# Substitutions in a nanobody designed against Cmr5

The starting design is a 116-residue nanobody that sits against a largely helical face of Cmr5, a CRISPR type III-B/RAMP module-associated protein from Tistrella.

Target sequence: MTTTPSLDMLRAKHAYEAVKTVTGAQLVDYKRAARQMPARVLTNGIGQALAMLMRDGADQAKPDEASKLLCCHLTRWLTDGATPHPFRLAAGEALIEQLIAGNQELFVWMQRETLAYLGWLKTFAEAGISAGEGGADEGK

Starting nanobody: QLQLVESGGGLVQAGGSMRLSCAASGSISDYLVGWHRQAPGKQRELVAAIYLELTLYDDSVKGRFTISRDNTKNTVYLQMNSLKVEDTAVYYCARNASPFSSTFYWGQGTQVTVSS

The two are predicted to dock like this:
């Protein structure tokens, strides 16, 4: 008999591993981006919220690395082929096509799933996990 | 207001073992419960966490530390084996305020000192 982890347990594990890639130096800004994102999703919808996050990561003379990391973490979860998501997305191209096409069933799923996954990202970021390099070296 | 009380810390020789306990004044069953540690001058870091059947460990303790819980006693444990000097820290128990909340209740901490 095989035990299948719940989808929420898969979200939690994936989010834990994602936040571990955030260095201690990046963690403050990452937490801020993660705290702001649910309100953006609920107010503007997932398509616009992701577009805003992409702009923040790329659009400045000093790009916002936290926005870039958060965008990467969200899109990797939504497009993860090993997870039994009801929609199969390729990173980048398929996401852009789906945002343009405006498929409502996909947007509802993306919005719900992004909010659930953000809950775990926030939980682990606030718990203080990070790449050991930054955390271990802050004492000097 | 949830109360978390850690116990079981103290002085131990490198290579030794120690078990920490965290007694909660309320339920832990459906919550993320974790052990964190903070060495002097360092940021607090998550060491281990448990949520339902999922257990998570920092890479530095994987294979040496085991988190477990007893839901009937509202108690979380951290079994620490093969202790190293770098494991010296104050260990804190934490539970999130609700299943998806990033707000945590924290214990007061218990000191673990590993001597060479």
């Amino acid at each position: 008999m095989t035990t299948t982890p719940s989808l929420d347990m898969l979200r939690a594990k994936h989010a834990y591993e994602a936040v571990k890639t955030v260095t201690g130096a990046q963690l403050v800004d990452y937490k801020r981006a993660a705290r702001q994102m649910p309100a953006r999703v609920l107010t503007n919808g997932i398509g616009q919220a992701l577009a805003m996050l992409m702009r923040d990561g790329a659009d400045q003379a000093k790009p916002d690395e936290a926005s870039k990391l958060l965008c990467c973490h969200l899109t990797r979860w939504l497009t993860d082929g090993a997870t039994p998501h009801p929609f199969r997305l390729a990173a980048g191209e398929a996401l852009i096509e789906q945002l343009i096409a405006g498929n409502q069933e996909l947007f509802v799923w993306m919005q719900r799933e992004t909010l659930a996954y953000l809950g775990w990202l926030k939980t682990f970021a606030e718990a203080g996990i990070s790449a050991g390099e930054g955390g271990a070296d802050e004492g000097k | 207001q949830l109360q978390l009380v850690e116990s079981g810390g103290g002085l131990v020789q490198a290579g030794g073992s120690m078990r920490l306990s965290c007694a909660a004044s309320g339920s832990i069953s459906d919550y993320l419960v974790g052990w964190h540690r903070q060495a002097p001058g360092k940021q607090r870091e998550l060491v281990a966490a448990i949520y339902l059947e999922l257990t998570l460990y920092d890479d530095s303790v994987k294979g040496r530390f085991t988190i477990s819980r007893d839901n009937t006693k509202n108690t979380v444990y951290l079994q620490m084996n093969s202790l190293k000097v770098e494991d010296t820290a104050v260990y804190y128990c934490a539970r999130n305020a609700s299943p998806f909340s990033s707000t945590f209740y924290w214990g007061q901490g218990t000191q673990v000192t590993v001597s060479s």

All structures here, and all judgments of whether binding rises, falls or holds, are computed rather than measured. Numbering runs sequentially along each chain and follows no antibody scheme.

CDR2 lies across the site, with Y51 on target D8 and W120, L54 on target M9, A12 and K13, and L56 on target Y16 and F124. L32 of CDR1 also meets target W120 and F124, while CDR3 reaches target K122, T123, E126 and A127. In the framework, H36 hydrogen-bonds to the backbone of target A127, L46 rests on target I129, and D59 forms a salt bridge with target K20, which also lies near the binder's like-charged K62.

## 1. S102R

S102 in CDR3 sits against target K122 and E126. With arginine here the design ranks worse, so the start remains the parent sequence. The variant has no reliable pose. Arginine could in principle pair with the glutamate, but its length and the neighboring lysine may count against it.

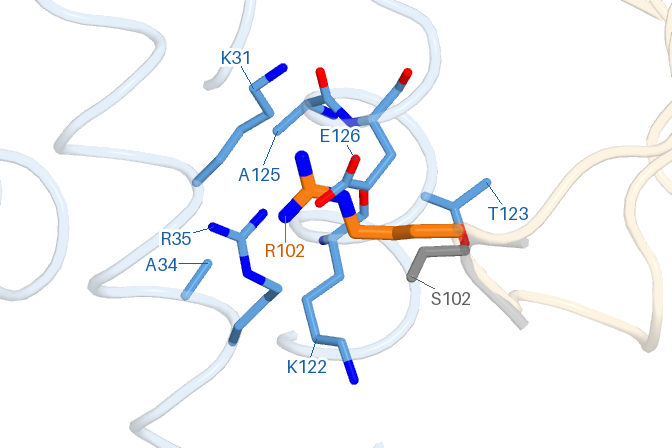
S102R overlaid on the earlier pose near target R35, K122 and E126, with the old side chain gray, the new one orange and target residues blue. Only one of the repeated predictions is pictured each time, with dashes for its possible hydrogen bonds; a bond that most other predictions lack is treated as absent in the text.

## 2. S101Y

The adjacent S101 hydrogen-bonds through its backbone to target T123. Tyrosine ranks worse, and serine stays. No dependable placement emerges, so it is only a guess that the large ring disturbs this turn of CDR3.

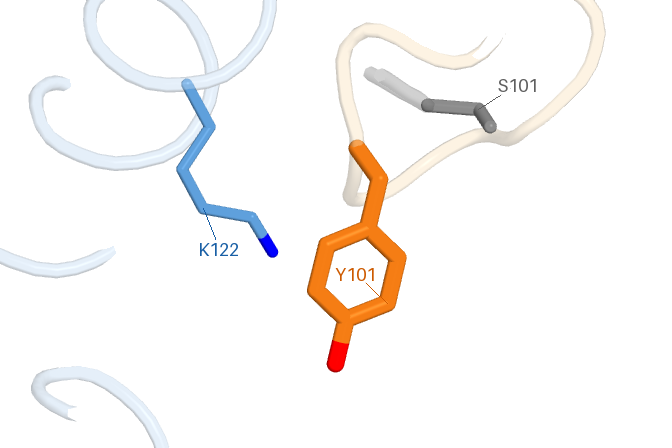
S101Y overlaid on the earlier pose beside target K122.

## 3. F104W

F104 in CDR3 lies on target T123, E126 and A127. Tryptophan ranks better and enters the parent sequence. It keeps those contacts and adds a hydrogen bond to the backbone of target T123. Elsewhere, binder L46 picks up target F124, and binder L56 picks up target K13. The likely advantage is that indole preserves the aromatic face while supplying an NH donor that phenylalanine lacks.

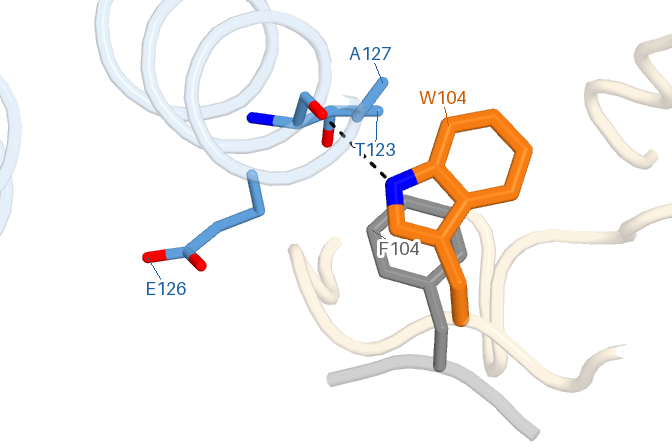
F104W with target T123, E126 and A127.

## 4. W104R

Arginine now replaces the tryptophan that covers target T123, E126 and A127 and bonds to the T123 backbone. The variant ranks far worse, and W104 is kept. Its pose is too uncertain to read. Arginine can also donate hydrogen bonds, so this patch probably needs the broad aromatic surface, despite the nearby glutamate.

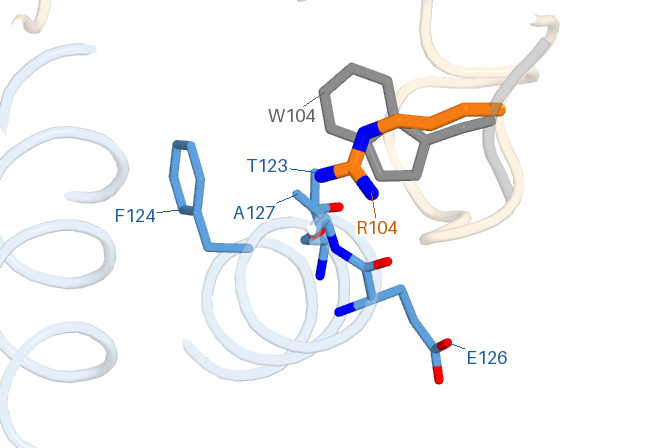
W104R overlaid on the earlier pose with target T123, F124, E126 and A127.

## 5. Y51N

Y51 in CDR2 hydrogen-bonds to target D8 and nestles among target D8, M9 and W120. Asparagine ranks far worse and is dropped. There is no trustworthy pose, but a short amide seems unlikely to reach the aspartate or fill the space left by the ring.

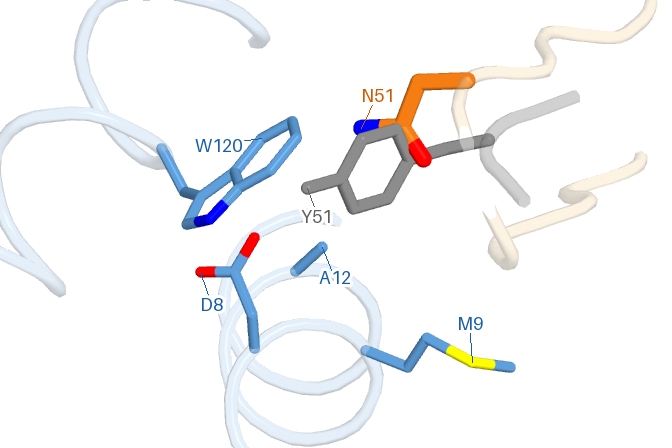
Y51N with target D8, M9, A12 and W120.

## 6. D58W

D58 in CDR2 only grazes target Y16. The substitution ranks worse, leaving aspartate in place. Yet W58 meets target K20, I129 and S130, and its backbone hydrogen-bonds to target Y16. These added contacts do not explain the result, although removing a negative charge near the lysine may cost something.

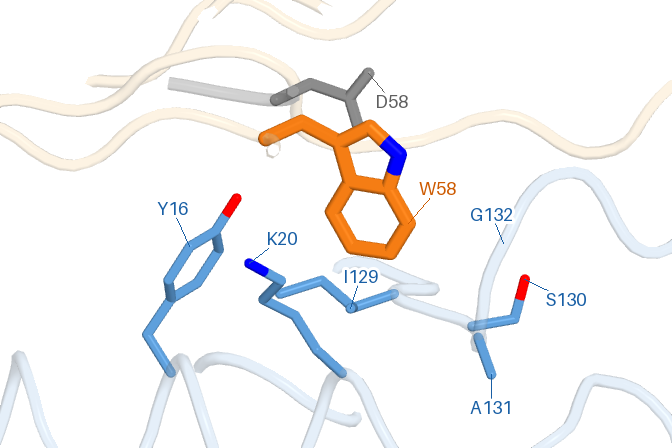
D58W with target Y16, K20, I129 and S130.

## 7. P99R

P99 in CDR3 has no consistent contact with the target. Here arginine ranks better, and it is carried forward. R99 forms a salt bridge with target D8 and lies against target W120, while binder L46 loses contact with target Y16. The new charge pair and packing presumably outweigh any repulsion from target R11 close by.

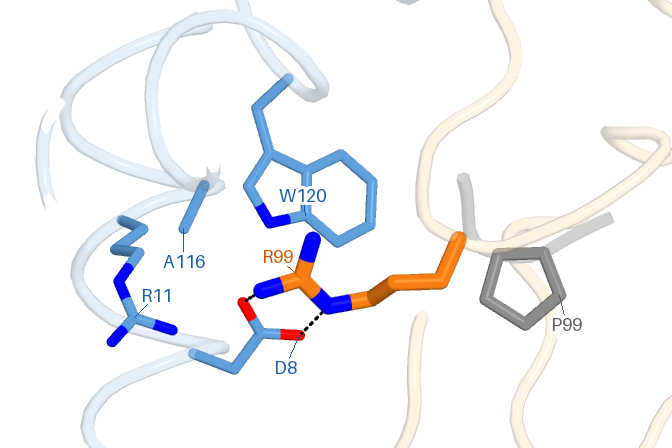
P99R with target D8, R11, A116 and W120.

## 8. Y51H

Histidine takes the place of the tyrosine that bonds to target D8 and touches target M9 and W120. This ranks far worse than the parent sequence, which keeps Y51. The variant cannot be placed with confidence. Histidine is both aromatic and polar, but it probably lacks the reach to pack and bond as the phenol does.

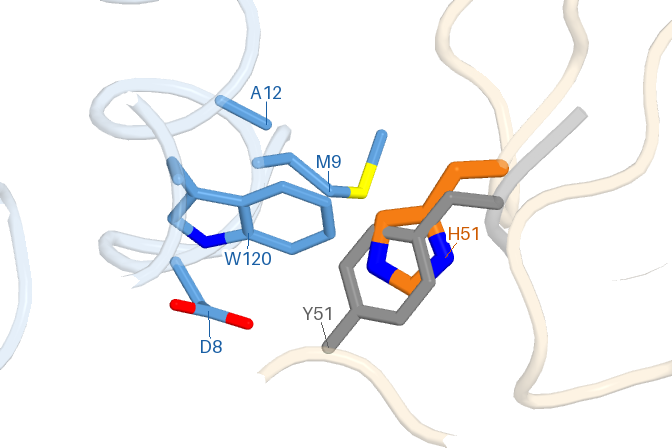
Y51H with target D8, M9, A12 and W120.

## 9. N96P

N96 in CDR3 makes only glancing contact with target W120. Proline ranks far better and joins the parent sequence.

P96 itself merely brushes target T123, but contacts change along the loop. Binder F100 now settles on target G119 and W120, and its backbone hydrogen-bonds to target K122. In exchange, R99 leaves target W120, S101 loses its backbone bond to target T123, and S102 stops packing against target K122. Proline restricts the backbone, so it may act indirectly, favoring a loop shape that presents F100 to the helix.

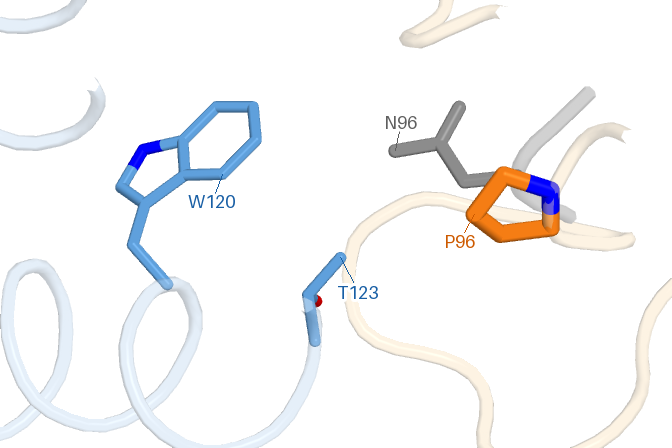
N96P with target W120 and T123.

## 10. L56Y

L56 in CDR2 fits among target K13, Y16 and F124. With tyrosine the design ranks worse, so leucine remains. The pose shifts, and Y56 meets target Y16 and I129. Binder L46, Y51 and L54 gain contacts, but L32 leaves target W120, and H36 loses both its bond and its packing with target A127. The ring appears too large for leucine's niche.

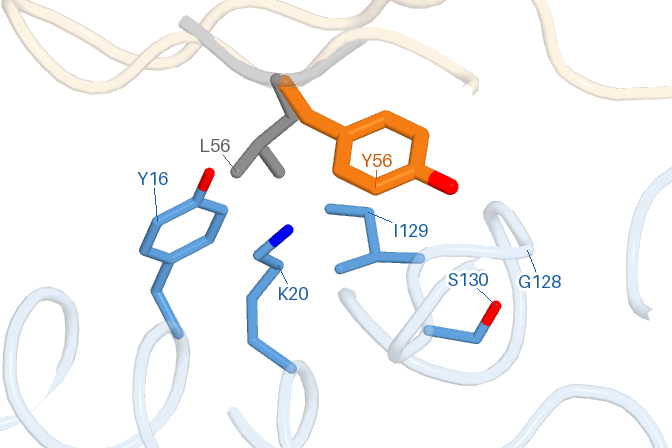
L56Y with target Y16, K20 and I129, the old binder overlaid on the new pose.

## 11. L56F

The same leucine, against target K13, Y16 and F124, becomes phenylalanine. The result ranks worse and is set aside. F56 touches target A12, Y16 and F124, but binder Y51 no longer packs against target D8 and M9, and binder L54 loses target A12. Even without a hydroxyl, the ring seems to fit at its neighbors' expense.

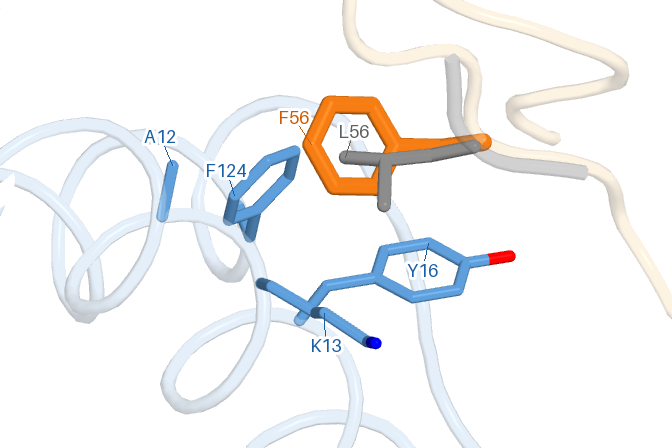
L56F with target A12, K13, Y16 and F124.

## 12. E53R

E53 in CDR2 leans on target M9. Reversing its charge leaves the ranking about the same, and the parent sequence retains glutamate. R53 keeps the methionine contact and hydrogen-bonds to target T3 and the backbone of target T4. That end of the chain may be too mobile for such bonds to add much.

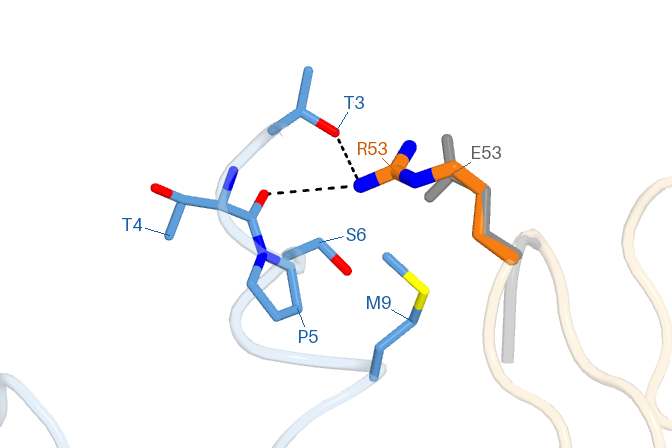
E53R with target T3, T4 and M9.

## 13. L56W

This trial puts tryptophan where L56 contacts target K13, Y16 and F124. It ranks far worse, and L56 stays. In a shifted pose, W56 lies on target Y16, K20 and I129 and bonds to the backbone of target S130. Binder Y51 gains target A12, but L32 again loses target W120, and H36 loses target A127. Excess bulk would account for all three aromatic substitutions, with the largest faring worst.

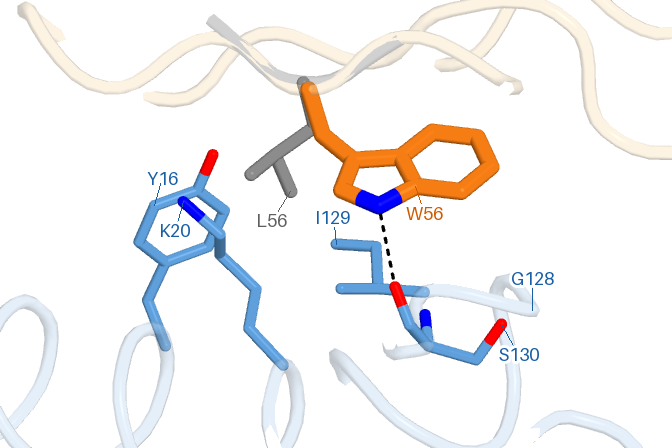
L56W with target Y16, K20, I129 and S130, the old binder overlaid on the new pose.

## 14. Y57L

Y57 in CDR2 uses its backbone to hydrogen-bond to target Y16. Leucine ranks about level with the parent sequence and is not adopted. The bond survives, which suggests that the main chain matters more here than the ring.

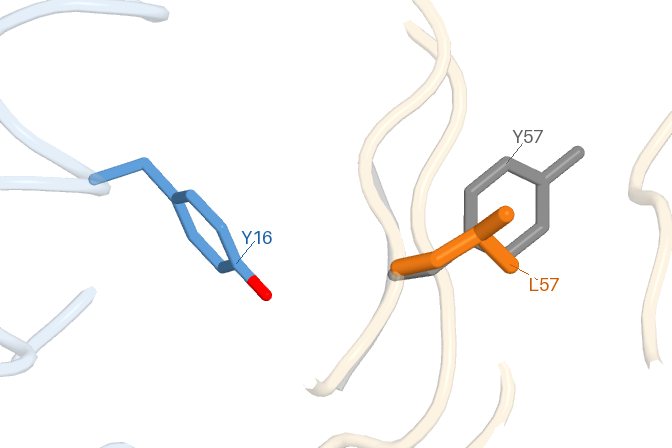
Y57L beside target Y16.

## 15. Y51I

Isoleucine replaces Y51, which bonds to target D8 and packs among target D8, M9 and W120. The design ranks far worse, so tyrosine is retained. I51 still touches target M9 and W120, but the D8 contacts vanish, as does a hydrogen bond from binder S102 to target K122. Taken with asparagine and histidine, this suggests that the position needs both a large ring and a far-reaching hydrogen-bond donor.

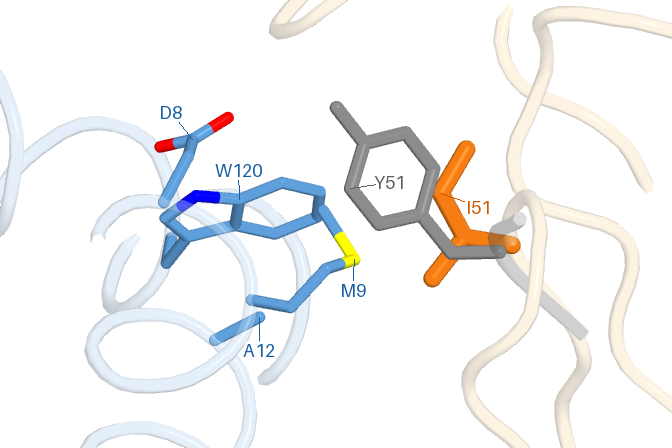
Y51I with target D8, M9, A12 and W120.

## The resulting design

The best design carries N96P/P99R/F104W and ranks far better than the start, with a confidently predicted interface.

Final sequence: QLQLVESGGGLVQAGGSMRLSCAASGSISDYLVGWHRQAPGKQRELVAAIYLELTLYDDSVKGRFTISRDNTKNTVYLQMNSLKVEDTAVYYCARPASRFSSTWYWGQGTQVTVSS

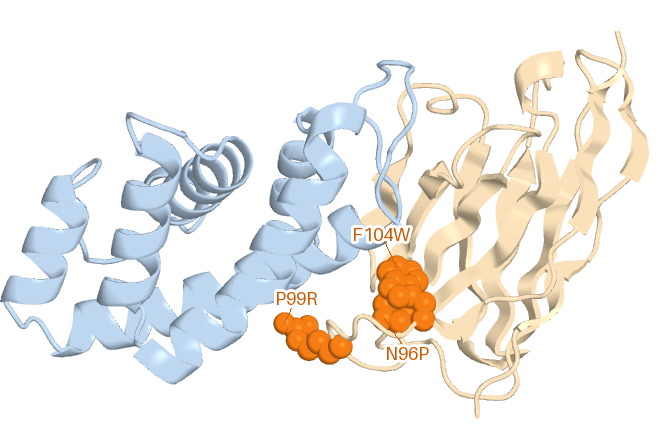
The whole final complex, with the target pale blue, the binder pale orange and the side chains of N96P/P99R/F104W as orange spheres.

## What this target wants

The predictions favor a binder that covers target W120 and F124 with nonpolar side chains, here L32, Y51, L56 and F100, and surrounds them with polar contacts. In CDR2 they favor tyrosine at 51, bonded to target D8, and a compact leucine at 56. In CDR3 they favor tryptophan at 104 against target T123 and A127, arginine at 99 paired with target D8, and proline at 96, probably for loop shape. The hydrogen bond first seen with W104 is absent from the final model, so its packing may be the more durable contribution.

Binder positions 53 and 57 each tolerate the substitution tried, without predicted gain. The models disfavor the smaller replacements at 51, aromatics at 56, tryptophan at 58, tyrosine at 101, and arginine at 102 or 104. They also disfavor added bulk that pulls binder L32 off target W120 and binder H36 off target A127, even when it brings new contacts.